# A nanobody against a DUF1828 protein, substitution by substitution

Our target is a DUF1828 domain-containing protein from Marinospirillum sp., possibly just one domain of it.

Target sequence: MNCEDAGALLNLTCKPVTDGLVFLQSPLSLAFDGSGLGAYVQELGNERYRISDNANTLFAAQTFGMASNAKRADQLQQIARSCKVELSDHGELFTVCKAEELPWFLARFMDAMTRIGQACLPRSGQAI

Starting nanobody: QVQLVETGGGLVQAGGSLRLSCAASGNITSNGIMGWFRQAPGKQRELVAAIDSKGRTDYADSVKGRFTISRDNTKGSVYLQMNSLKPEDTAVYYCAAKARNDYGLLTVYWGRGTQVTVSS

Predicted complex (target, then binder):
């Protein structure tokens, strides 16, 4: 996928990264530190794509006032599971989809990032 | 193409010290949180220490009193002084920072990691 093909997808702003990899940015941002709400989309071949947050979720969940790693890990896994996305052992949110599924998988992925961002706010009442 | 580059890792005896350094390659200015994370084999990556633009720090309980994070806002560099090292501190240590790229995106950058091995 390149930005010419992705530019109108869900009204996301597309930024090229390298061949076969783009960053799609929402007009929304995470309230925690103002970072952009966005995802990387990597071409895998065979009409498949990998959507990823580059471990931004781990960074946001664990810096400044965040709960202990054990409680945060369970909470993040629960949110990821409910949105049908995966969380790796190095804190990367990701999912793989087919080309025809990409708009819906992006929407679910953005929802997962938004819910995790809300859970990381200091006023969320989490043990941070 | 901006990357964070860690230096200062290595093998050290228990009770020893190491100083990790992290510098950006390319045009990056961090006005956000910078920090150090670590990942031991078979474990999840975890925060070690973070520092914000005003110098406020946050440490994992397991390293409080032994590790000190600092930053040089002029260079955009972050440092981790690790004293009284224990075998449990053995891990790959990753630098991370929130920063804007050339397109104005505020996002996280990660280093490739540097190995720290503490022998008993």
């Amino acid at each position: 996928m390149n930005c010419e093909d992705a530019g109108a997808l869900l009204n996301l702003t597309c930024k090229p990264v390298t061949d076969g990899l783009v960053f799609l940015q929402s007009p929304l941002s995470l309230a925690f530190d103002g970072s952009g709400l966005g995802a990387y989309v990597q071409e895998l071949g065979n009409e498949r794509y990998r959507i990823s947050d580059n471990a931004n979720t781990l960074f946001a969940a664990q810096t400044f006032g965040m709960a202990s790693n054990a409680k945060r890990a369970d909470q993040l896994q629960q949110i990821a599971r409910s949105c049908k996305v995966e969380l790796s052992d190095h804190g990367e949110l990701f999912t793989v989809c087919k080309a025809e599924e990409l708009p819906w998988f992006l929407a679910r992925f953005m929802d997962a990032m938004t819910r995790i961002g809300q859970a990381c706010l200091p006023r969320s009442g989490q043990a941070i | 193409q901006v990357q964070l580059v860690e230096t200062g890792g290595g093998l050290v005896q228990a009770g020893g010290s190491l100083r990790l350094s992290c510098a950006a390659s390319g045009n990056i200015t961090s006005n956000g949180i910078m920090g150090w994370f670590r990942q031991a084999p078979g474990k999840q990556r975890e925060l070690v220490a973070a520092i914000d633009s005003k110098g406020r720090t946050d440490y994992a309980d397991s390293v409080k009193g032994r590790f000190t994070i600092s930053r040089d806002n002029t260079k955009g560099s972050v440092y981790l002084q690790m004293n009284s090292l224990k075998p449990e501190d053995t891990a790959v240590y990753y630098c991370a920072a929130k920063a804007r790229n050339d397109y104005g995106l505020l996002t996280v950058y990660w280093g490739r990691g540097t190995q720290v091995t503490v022998s008993s």

The site centres on a helical stretch of the target bearing Asn56, Phe59 and Thr63, flanked by strands carrying Phe23 and Tyr40 and a loop containing Asp89. The nanobody meets it with its three CDR loops and its framework. Numbering runs sequentially along each chain, without an antibody numbering scheme.

Every structure here is computed, and every effect on binding reflects a prediction model's judgement of the interface rather than a measurement. We substitute only the nanobody and compare each mutant with the best so far, the working design.

## 1. Positions 58, 96 and 106

We change aspartate 58 to asparagine, alanine 96 to glycine and leucine 106 to proline, and predicted affinity rises. The pose shifts. In CDR3, residue 106 leaves the target's Ser35 and Gly36 to rest on Phe23, its backbone hydrogen bonding to Tyr40 and Asn56. Residues 58 and 96 loosen their hold on the target's Phe64 and Phe59, respectively, while framework Gln44 gains hydrogen bonds to the target backbone at Ser88 and Asp89. Proline may steady the loop, though we cannot apportion credit. All three substitutions enter the working design.

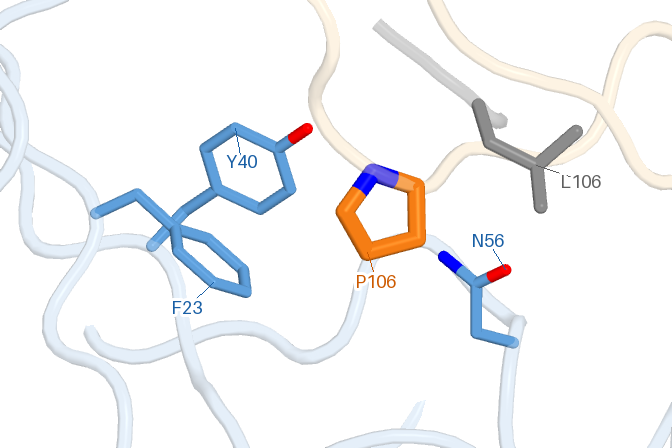
Leucine 106 to proline near the target's Phe23, Tyr40 and Asn56, with the old binder laid onto the new pose, the old side chain gray, the new orange and target residues blue. Each close-up shows one of several predicted models, with close polar atoms joined by dashes; the discussion ignores those that don't recur across predictions.

## 2. Positions 97, 101 and 108

Alanine 97 to phenylalanine, asparagine 101 to tyrosine and valine 108 to tryptophan give a much poorer predicted binder. No reliable pose emerges, so we have only the old contacts. Asn101 donates or accepts a hydrogen bond with the target's Tyr40, and Val108 sits against its Ala55, Asn56 and Phe59. Three new aromatic rings may crowd this part of CDR3.

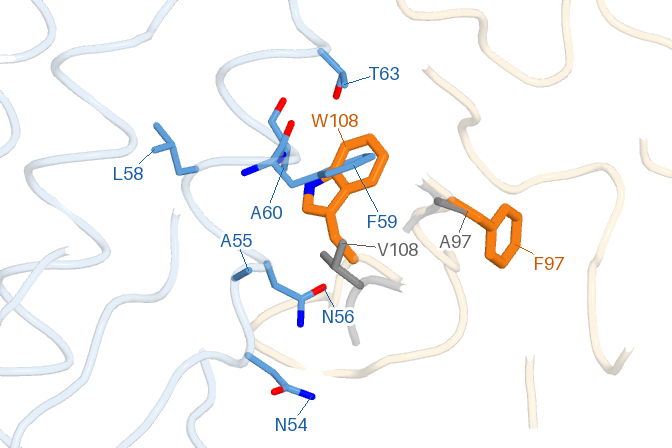
Valine 108 to tryptophan and alanine 97 to phenylalanine, laid onto the earlier pose near the target's Ala55, Asn56 and Phe59.

## 3. Positions 50, 51 and 58

In CDR2, alanine 50 to lysine, isoleucine 51 to histidine and asparagine 58 to histidine are expected to reduce affinity sharply. The model cannot place this mutant with confidence. Ala50 puts a lone methyl against the target's Thr63, where a long, charged lysine may fit badly, but either histidine could also matter.

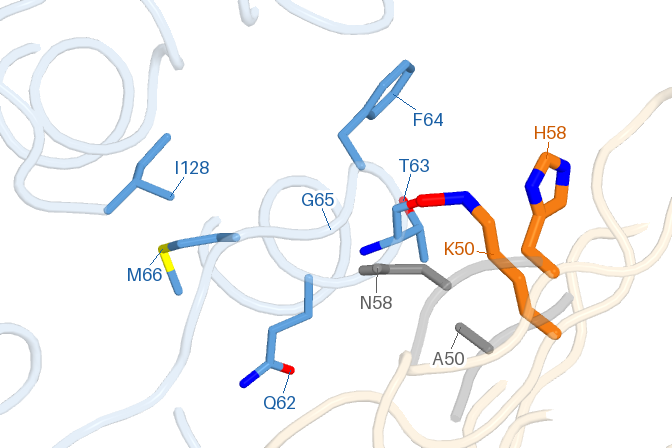
Alanine 50 to lysine and asparagine 58 to histidine beside the target's Gln62, Thr63, Phe64 and Gly65.

## 4. Positions 33, 50 and 105

With isoleucine 33 to valine, alanine 50 to phenylalanine and leucine 105 to valine, predicted affinity falls steeply. Again the pose is uncertain. In the working design, Ile33 and Ala50 share the target's Thr63, while Leu105 reaches its Lys15, Phe23 and Tyr40. Extra bulk at 50 or shorter reach at 105 could be responsible.

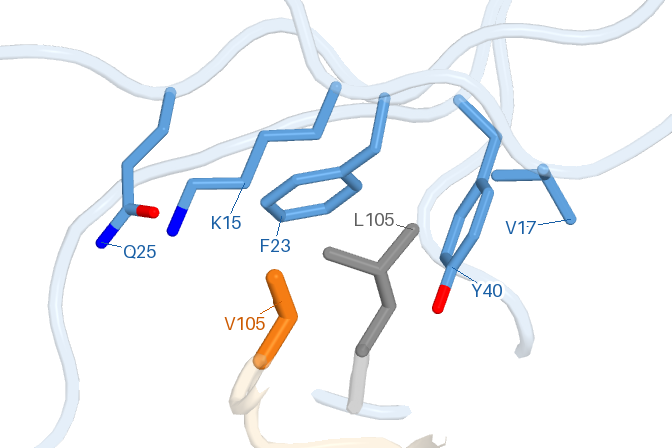
Leucine 105 to valine near the target's Lys15, Phe23 and Tyr40.

## 5. Position 33

Isoleucine 33 to threonine is predicted to be beneficial. This CDR1 residue keeps its contact with the target's Thr63 and adds Phe59, although the nanobody's Lys98 slips off the target's Ala60. Threonine retains the branched shape while being smaller and more polar, which may suit this edge of the helix. We carry it forward.

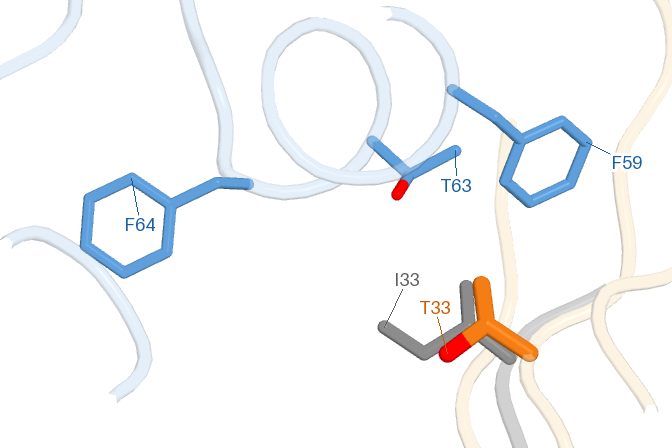
Isoleucine 33 to threonine beside the target's Phe59, Thr63 and Phe64.

## 6. Positions 58, 96 and 108

Next come asparagine 58 to aspartate, glycine 96 to glutamine and valine 108 to glycine, and the mutant is expected to be a far weaker binder. It has no dependable pose. Glycine removes the side chain that covers the target's Ala55, Asn56 and Phe59, while glutamine adds polar bulk near that same phenylalanine. Either could unsettle the central packing.

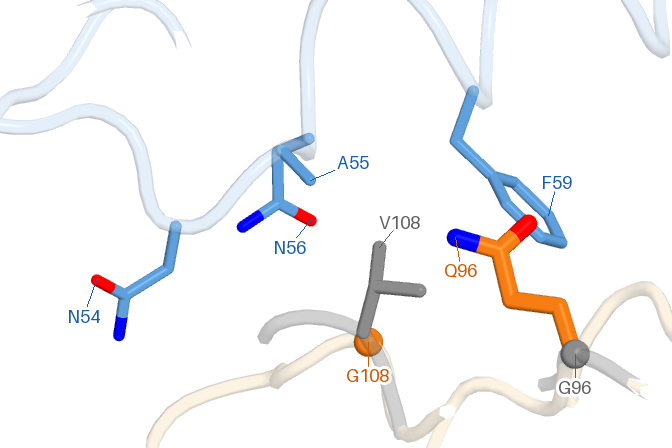
Valine 108 to glycine and glycine 96 to glutamine, laid onto the earlier pose near the target's Ala55, Asn56 and Phe59.

## 7. Positions 28, 29 and 107

Isoleucine 28 to leucine, threonine 29 to serine and threonine 107 to phenylalanine are predicted to be strongly deleterious. The binding mode becomes uncertain. Neither CDR1 residue has a consistent partner beforehand, and Thr107 only grazes the target's Tyr40, Asn54 and Asn56, so the old contacts explain little.

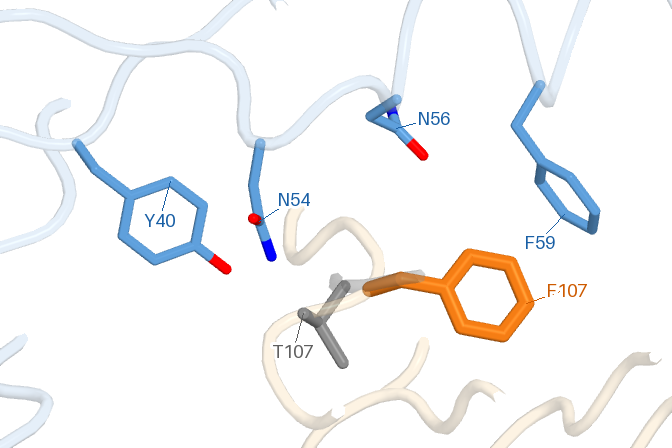
Threonine 107 to phenylalanine near the target's Tyr40, Asn54, Asn56 and Phe59.

## 8. Positions 50, 58 and 103

Changing alanine 50 to glycine, asparagine 58 to histidine and tyrosine 103 to glutamine makes a much poorer predicted binder. We get no trustworthy pose. The original residues lie against the target's Thr63, Gly65, and Val17 and Thr18, respectively, so the substitutions may disturb both ends of the site at once.

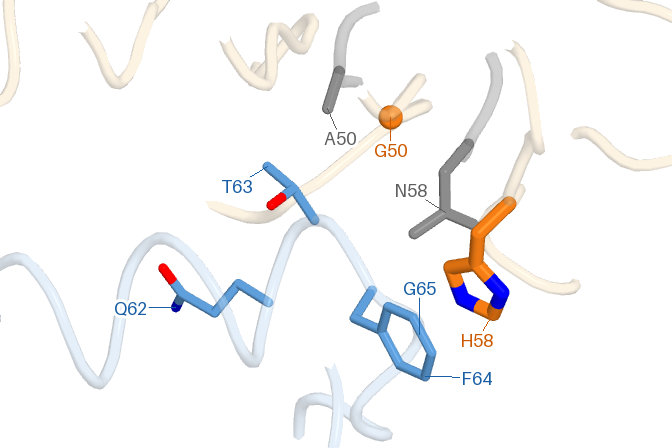
Asparagine 58 to histidine and alanine 50 to glycine near the target's Thr63, Phe64 and Gly65.

## 9. Positions 50, 58 and 106

Predicted affinity drops a long way with alanine 50 to glycine, asparagine 58 to glutamate and proline 106 to glycine. Here we can inspect a shifted pose. Gly50 loses the target's Thr63, and Glu58 only brushes its Gly65. Gly106 gives up the packing on the target's Phe23 and the backbone hydrogen bonds to Tyr40 and Asn56. Framework Gln44 loses hydrogen bonds too. Replacing rigid proline with flexible glycine plausibly loosens CDR3, though it is not tested alone.

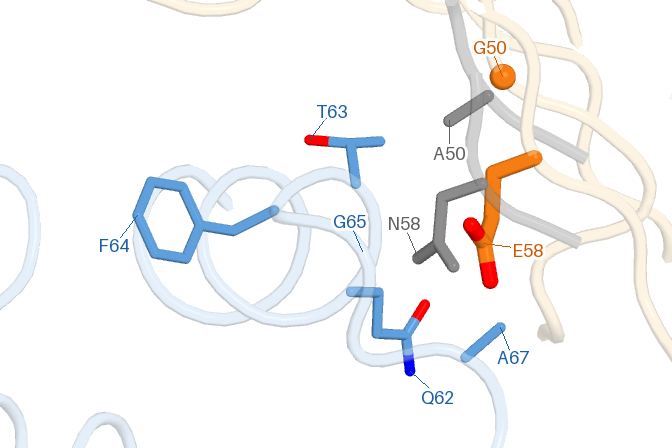
Asparagine 58 to glutamate and alanine 50 to glycine near the target's Thr63, Phe64 and Gly65.

## 10. Position 107

On its own, threonine 107 to phenylalanine is expected to reduce affinity greatly. No convincing pose is found. In this background, then, the ring suffices for a loss like that of mutant 7. The threonine's faint contacts with the target's Tyr40, Asn54 and Asn56 do not tell us why.

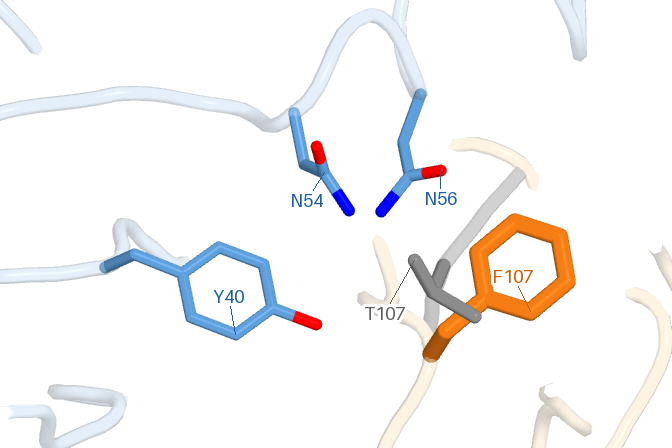
Threonine 107 to phenylalanine beside the target's Tyr40, Asn54 and Asn56.

## 11. Positions 33, 56 and 58

Threonine 33 to valine, arginine 56 to glycine and asparagine 58 to isoleucine are together predicted to be neutral. Val33 keeps the target's Thr63 but loses Phe59, and Ile58 moves from Gly65 to Thr63. The nanobody's residue 56 has no lasting contact in either form. The new packing may offset the loss, and the working design stays as it is.

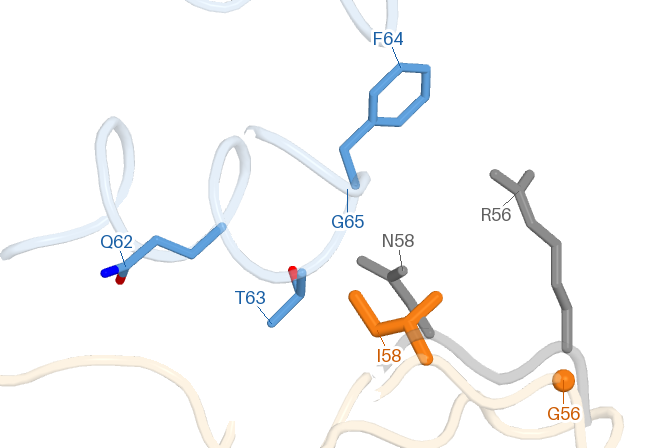
Asparagine 58 to isoleucine and arginine 56 to glycine near the target's Gln62, Thr63, Phe64 and Gly65.

## 12. Positions 33, 56 and 98

Threonine 33 to leucine, arginine 56 to isoleucine and lysine 98 to serine yield what is expected to be a much weaker binder. Leu33 adds a contact with the target's Phe64, and Ile56 stays clear of the interface. Ser98 still touches the target's Phe59 but loses the hydrogen bond to Asn56, presumably being too short. Framework Gln44 also loses its bond to the target's Asp89 backbone. The added hydrophobic contact does not appear to compensate.

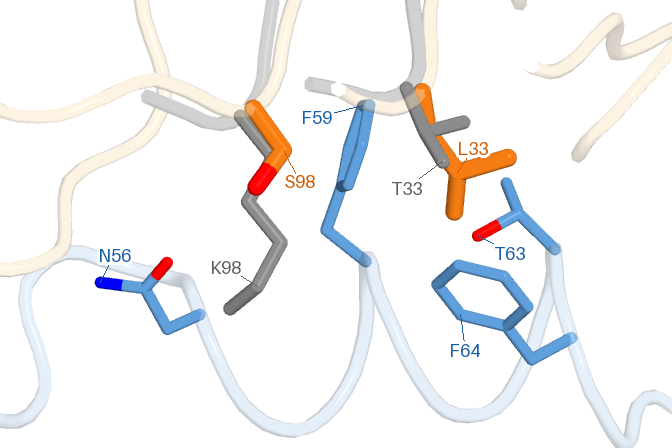
Threonine 33 to leucine and lysine 98 to serine near the target's Asn56, Phe59, Thr63 and Phe64.

## 13. Position 31

Asparagine 31 to aspartate leaves predicted affinity about where it is. Neither side chain engages the target steadily, so the new negative charge in CDR1 probably has no partner to attract or repel. We keep asparagine.

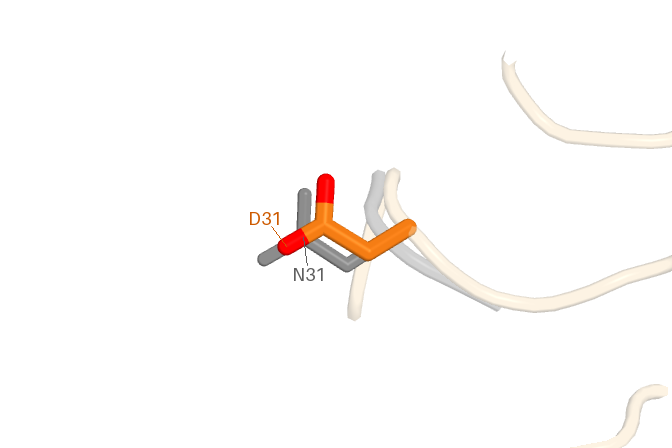
Asparagine 31 to aspartate, with no target residue close enough to draw.

## 14. Position 54

Lysine 54 to serine is predicted to be neutral. This CDR2 position makes no persistent contact before or after, which would explain why removing its charge matters little. Lysine stays.

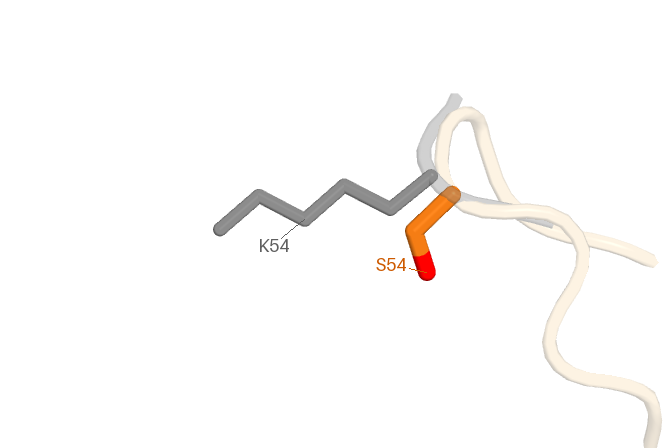
Lysine 54 to serine, with no target residue near enough to show.

## 15. Positions 33, 58 and 107

With threonine 33 to alanine, asparagine 58 to leucine and threonine 107 to asparagine, we get an equally good predicted binder. Ala33 holds the target's Thr63 but not Phe59, Leu58 covers both Thr63 and Gly65, and Asn107 hydrogen bonds to Asn54. Framework Gln44 loses its bond to the target's Gln77. Gains and losses seem to cancel, and nothing is carried forward.

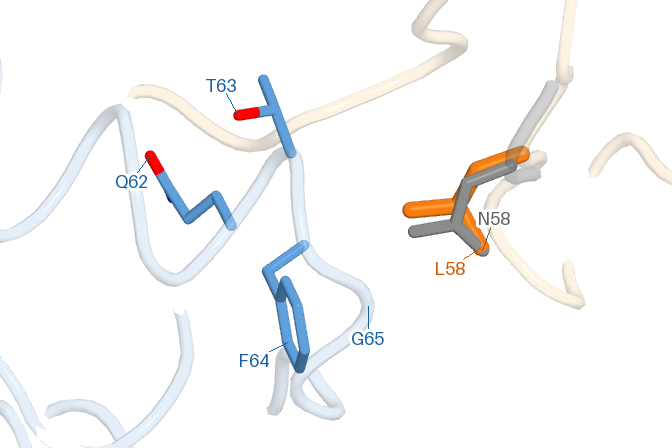
Asparagine 58 to leucine beside the target's Gln62, Thr63, Phe64 and Gly65.

## 16. Positions 98, 102 and 107

Lysine 98 to arginine, aspartate 102 to arginine and threonine 107 to phenylalanine are expected to enhance affinity. Arg98 preserves the hydrogen bond to the target's Asn56 and the packing on Phe59, and also reaches Ala60. Phe107 now lies against the target's Tyr40 and Asn54, and neighbouring Val108 gains a backbone hydrogen bond to that asparagine. Residue 102 has no steady contact either way.

Remember that this phenylalanine alone is predicted to be strongly deleterious. One or both arginines evidently change its context, perhaps by helping CDR3 settle with the ring against the target. All three join the working design.

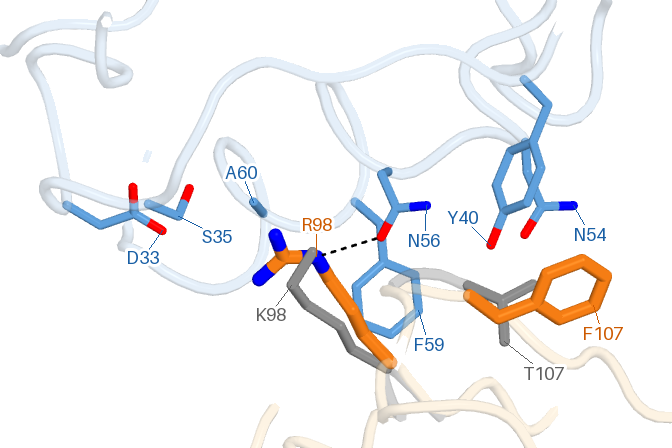
Lysine 98 to arginine and threonine 107 to phenylalanine near the target's Tyr40, Asn54, Asn56, Phe59 and Ala60.

## 17. Positions 50, 103 and 105

Predicted affinity holds steady under alanine 50 to serine, tyrosine 103 to glutamate and leucine 105 to glutamine. Ser50, still small, stays on the target's Thr63. Glu103 keeps Val17 but loses Thr18, and Gln105 keeps Lys15 and Phe23 but loses Tyr40. The target's strands seem to accept polar side chains long enough to pack on them. The working design is unchanged.

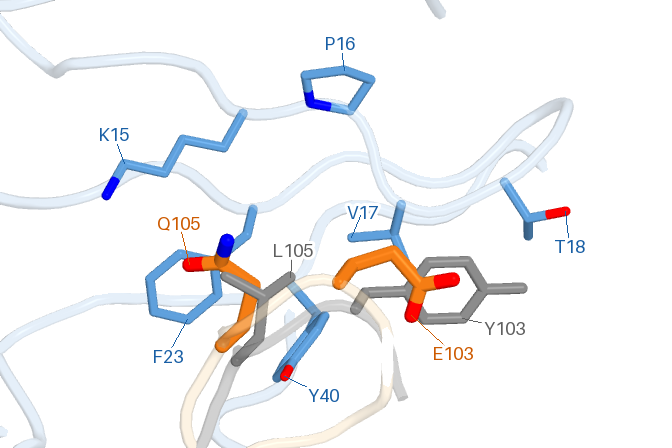
Leucine 105 to glutamine and tyrosine 103 to glutamate near the target's Lys15, Val17, Thr18, Phe23 and Tyr40.

## 18. Positions 96, 101 and 103

Glycine 96 to alanine, asparagine 101 to glycine and tyrosine 103 to phenylalanine are predicted to be highly deleterious. Ala96 packs on the target's Phe59, Phe103 shifts toward its Pro16, and Arg98 gains a salt bridge with its Asp33. However, Gly101 loses the hydrogen bond to the target's Tyr40, and Leu105 leaves that ring too. A weakened hold on this tyrosine is a plausible cause, though no substitution is isolated.

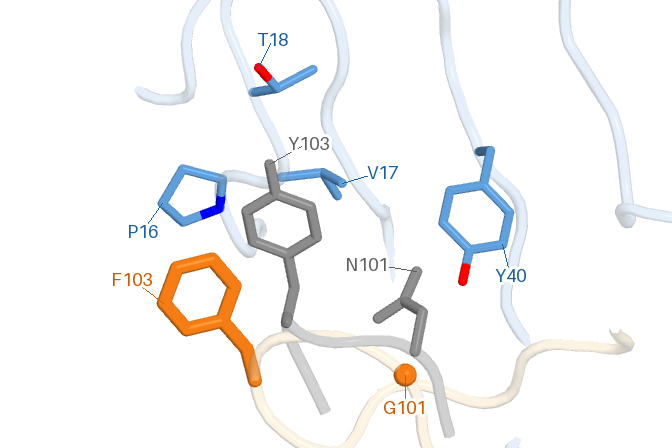
Tyrosine 103 to phenylalanine and asparagine 101 to glycine near the target's Pro16, Val17, Thr18 and Tyr40.

## What this target wants

The best design is mutant 16, which includes the substitutions from mutants 1 and 5. It is a far better predicted binder than the starting nanobody, with a confidently modelled interface.

Final nanobody: QVQLVETGGGLVQAGGSLRLSCAASGNITSNGTMGWFRQAPGKQRELVAAIDSKGRTNYADSVKGRFTISRDNTKGSVYLQMNSLKPEDTAVYYCGARARNRYGLPFVYWGRGTQVTVSS

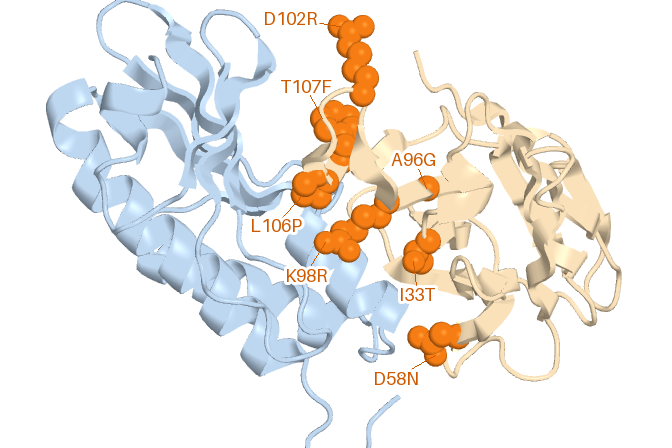
The final complex, with the target pale blue, the binder pale orange and side chains that differ from the start as orange spheres.

The predictions favor a CDR3 that holds the target's Tyr40, Asn56 and Phe59 together. That means a long hydrogen bond donor at nanobody position 98, asparagine at 101, proline at 106 and compact, hydrophobic valine at 108. Phenylalanine at 107 is favored only in the company of Arg98 and Arg102. Framework Phe37 and Trp110 also cover the target's Phe59, while Gln39, Gln44 and Arg45 hydrogen bond around its Asp89, though none of these framework residues is varied.

Facing the target's Thr63, the predictions favor threonine at nanobody position 33 and a small side chain, alanine or serine, at 50. Position 58 accepts asparagine or an aliphatic residue, 103 and 105 tolerate some polar replacements, and 31 and 54 appear to matter little.

The predictions argue against bulk at 50, glycine at 50, 101, 106 or 108, a short side chain at 98, and histidine or an acid at 58. Those warnings come from combined substitutions, so each remains an inference, and as position 107 shows, a residue's predicted value can depend on what surrounds it.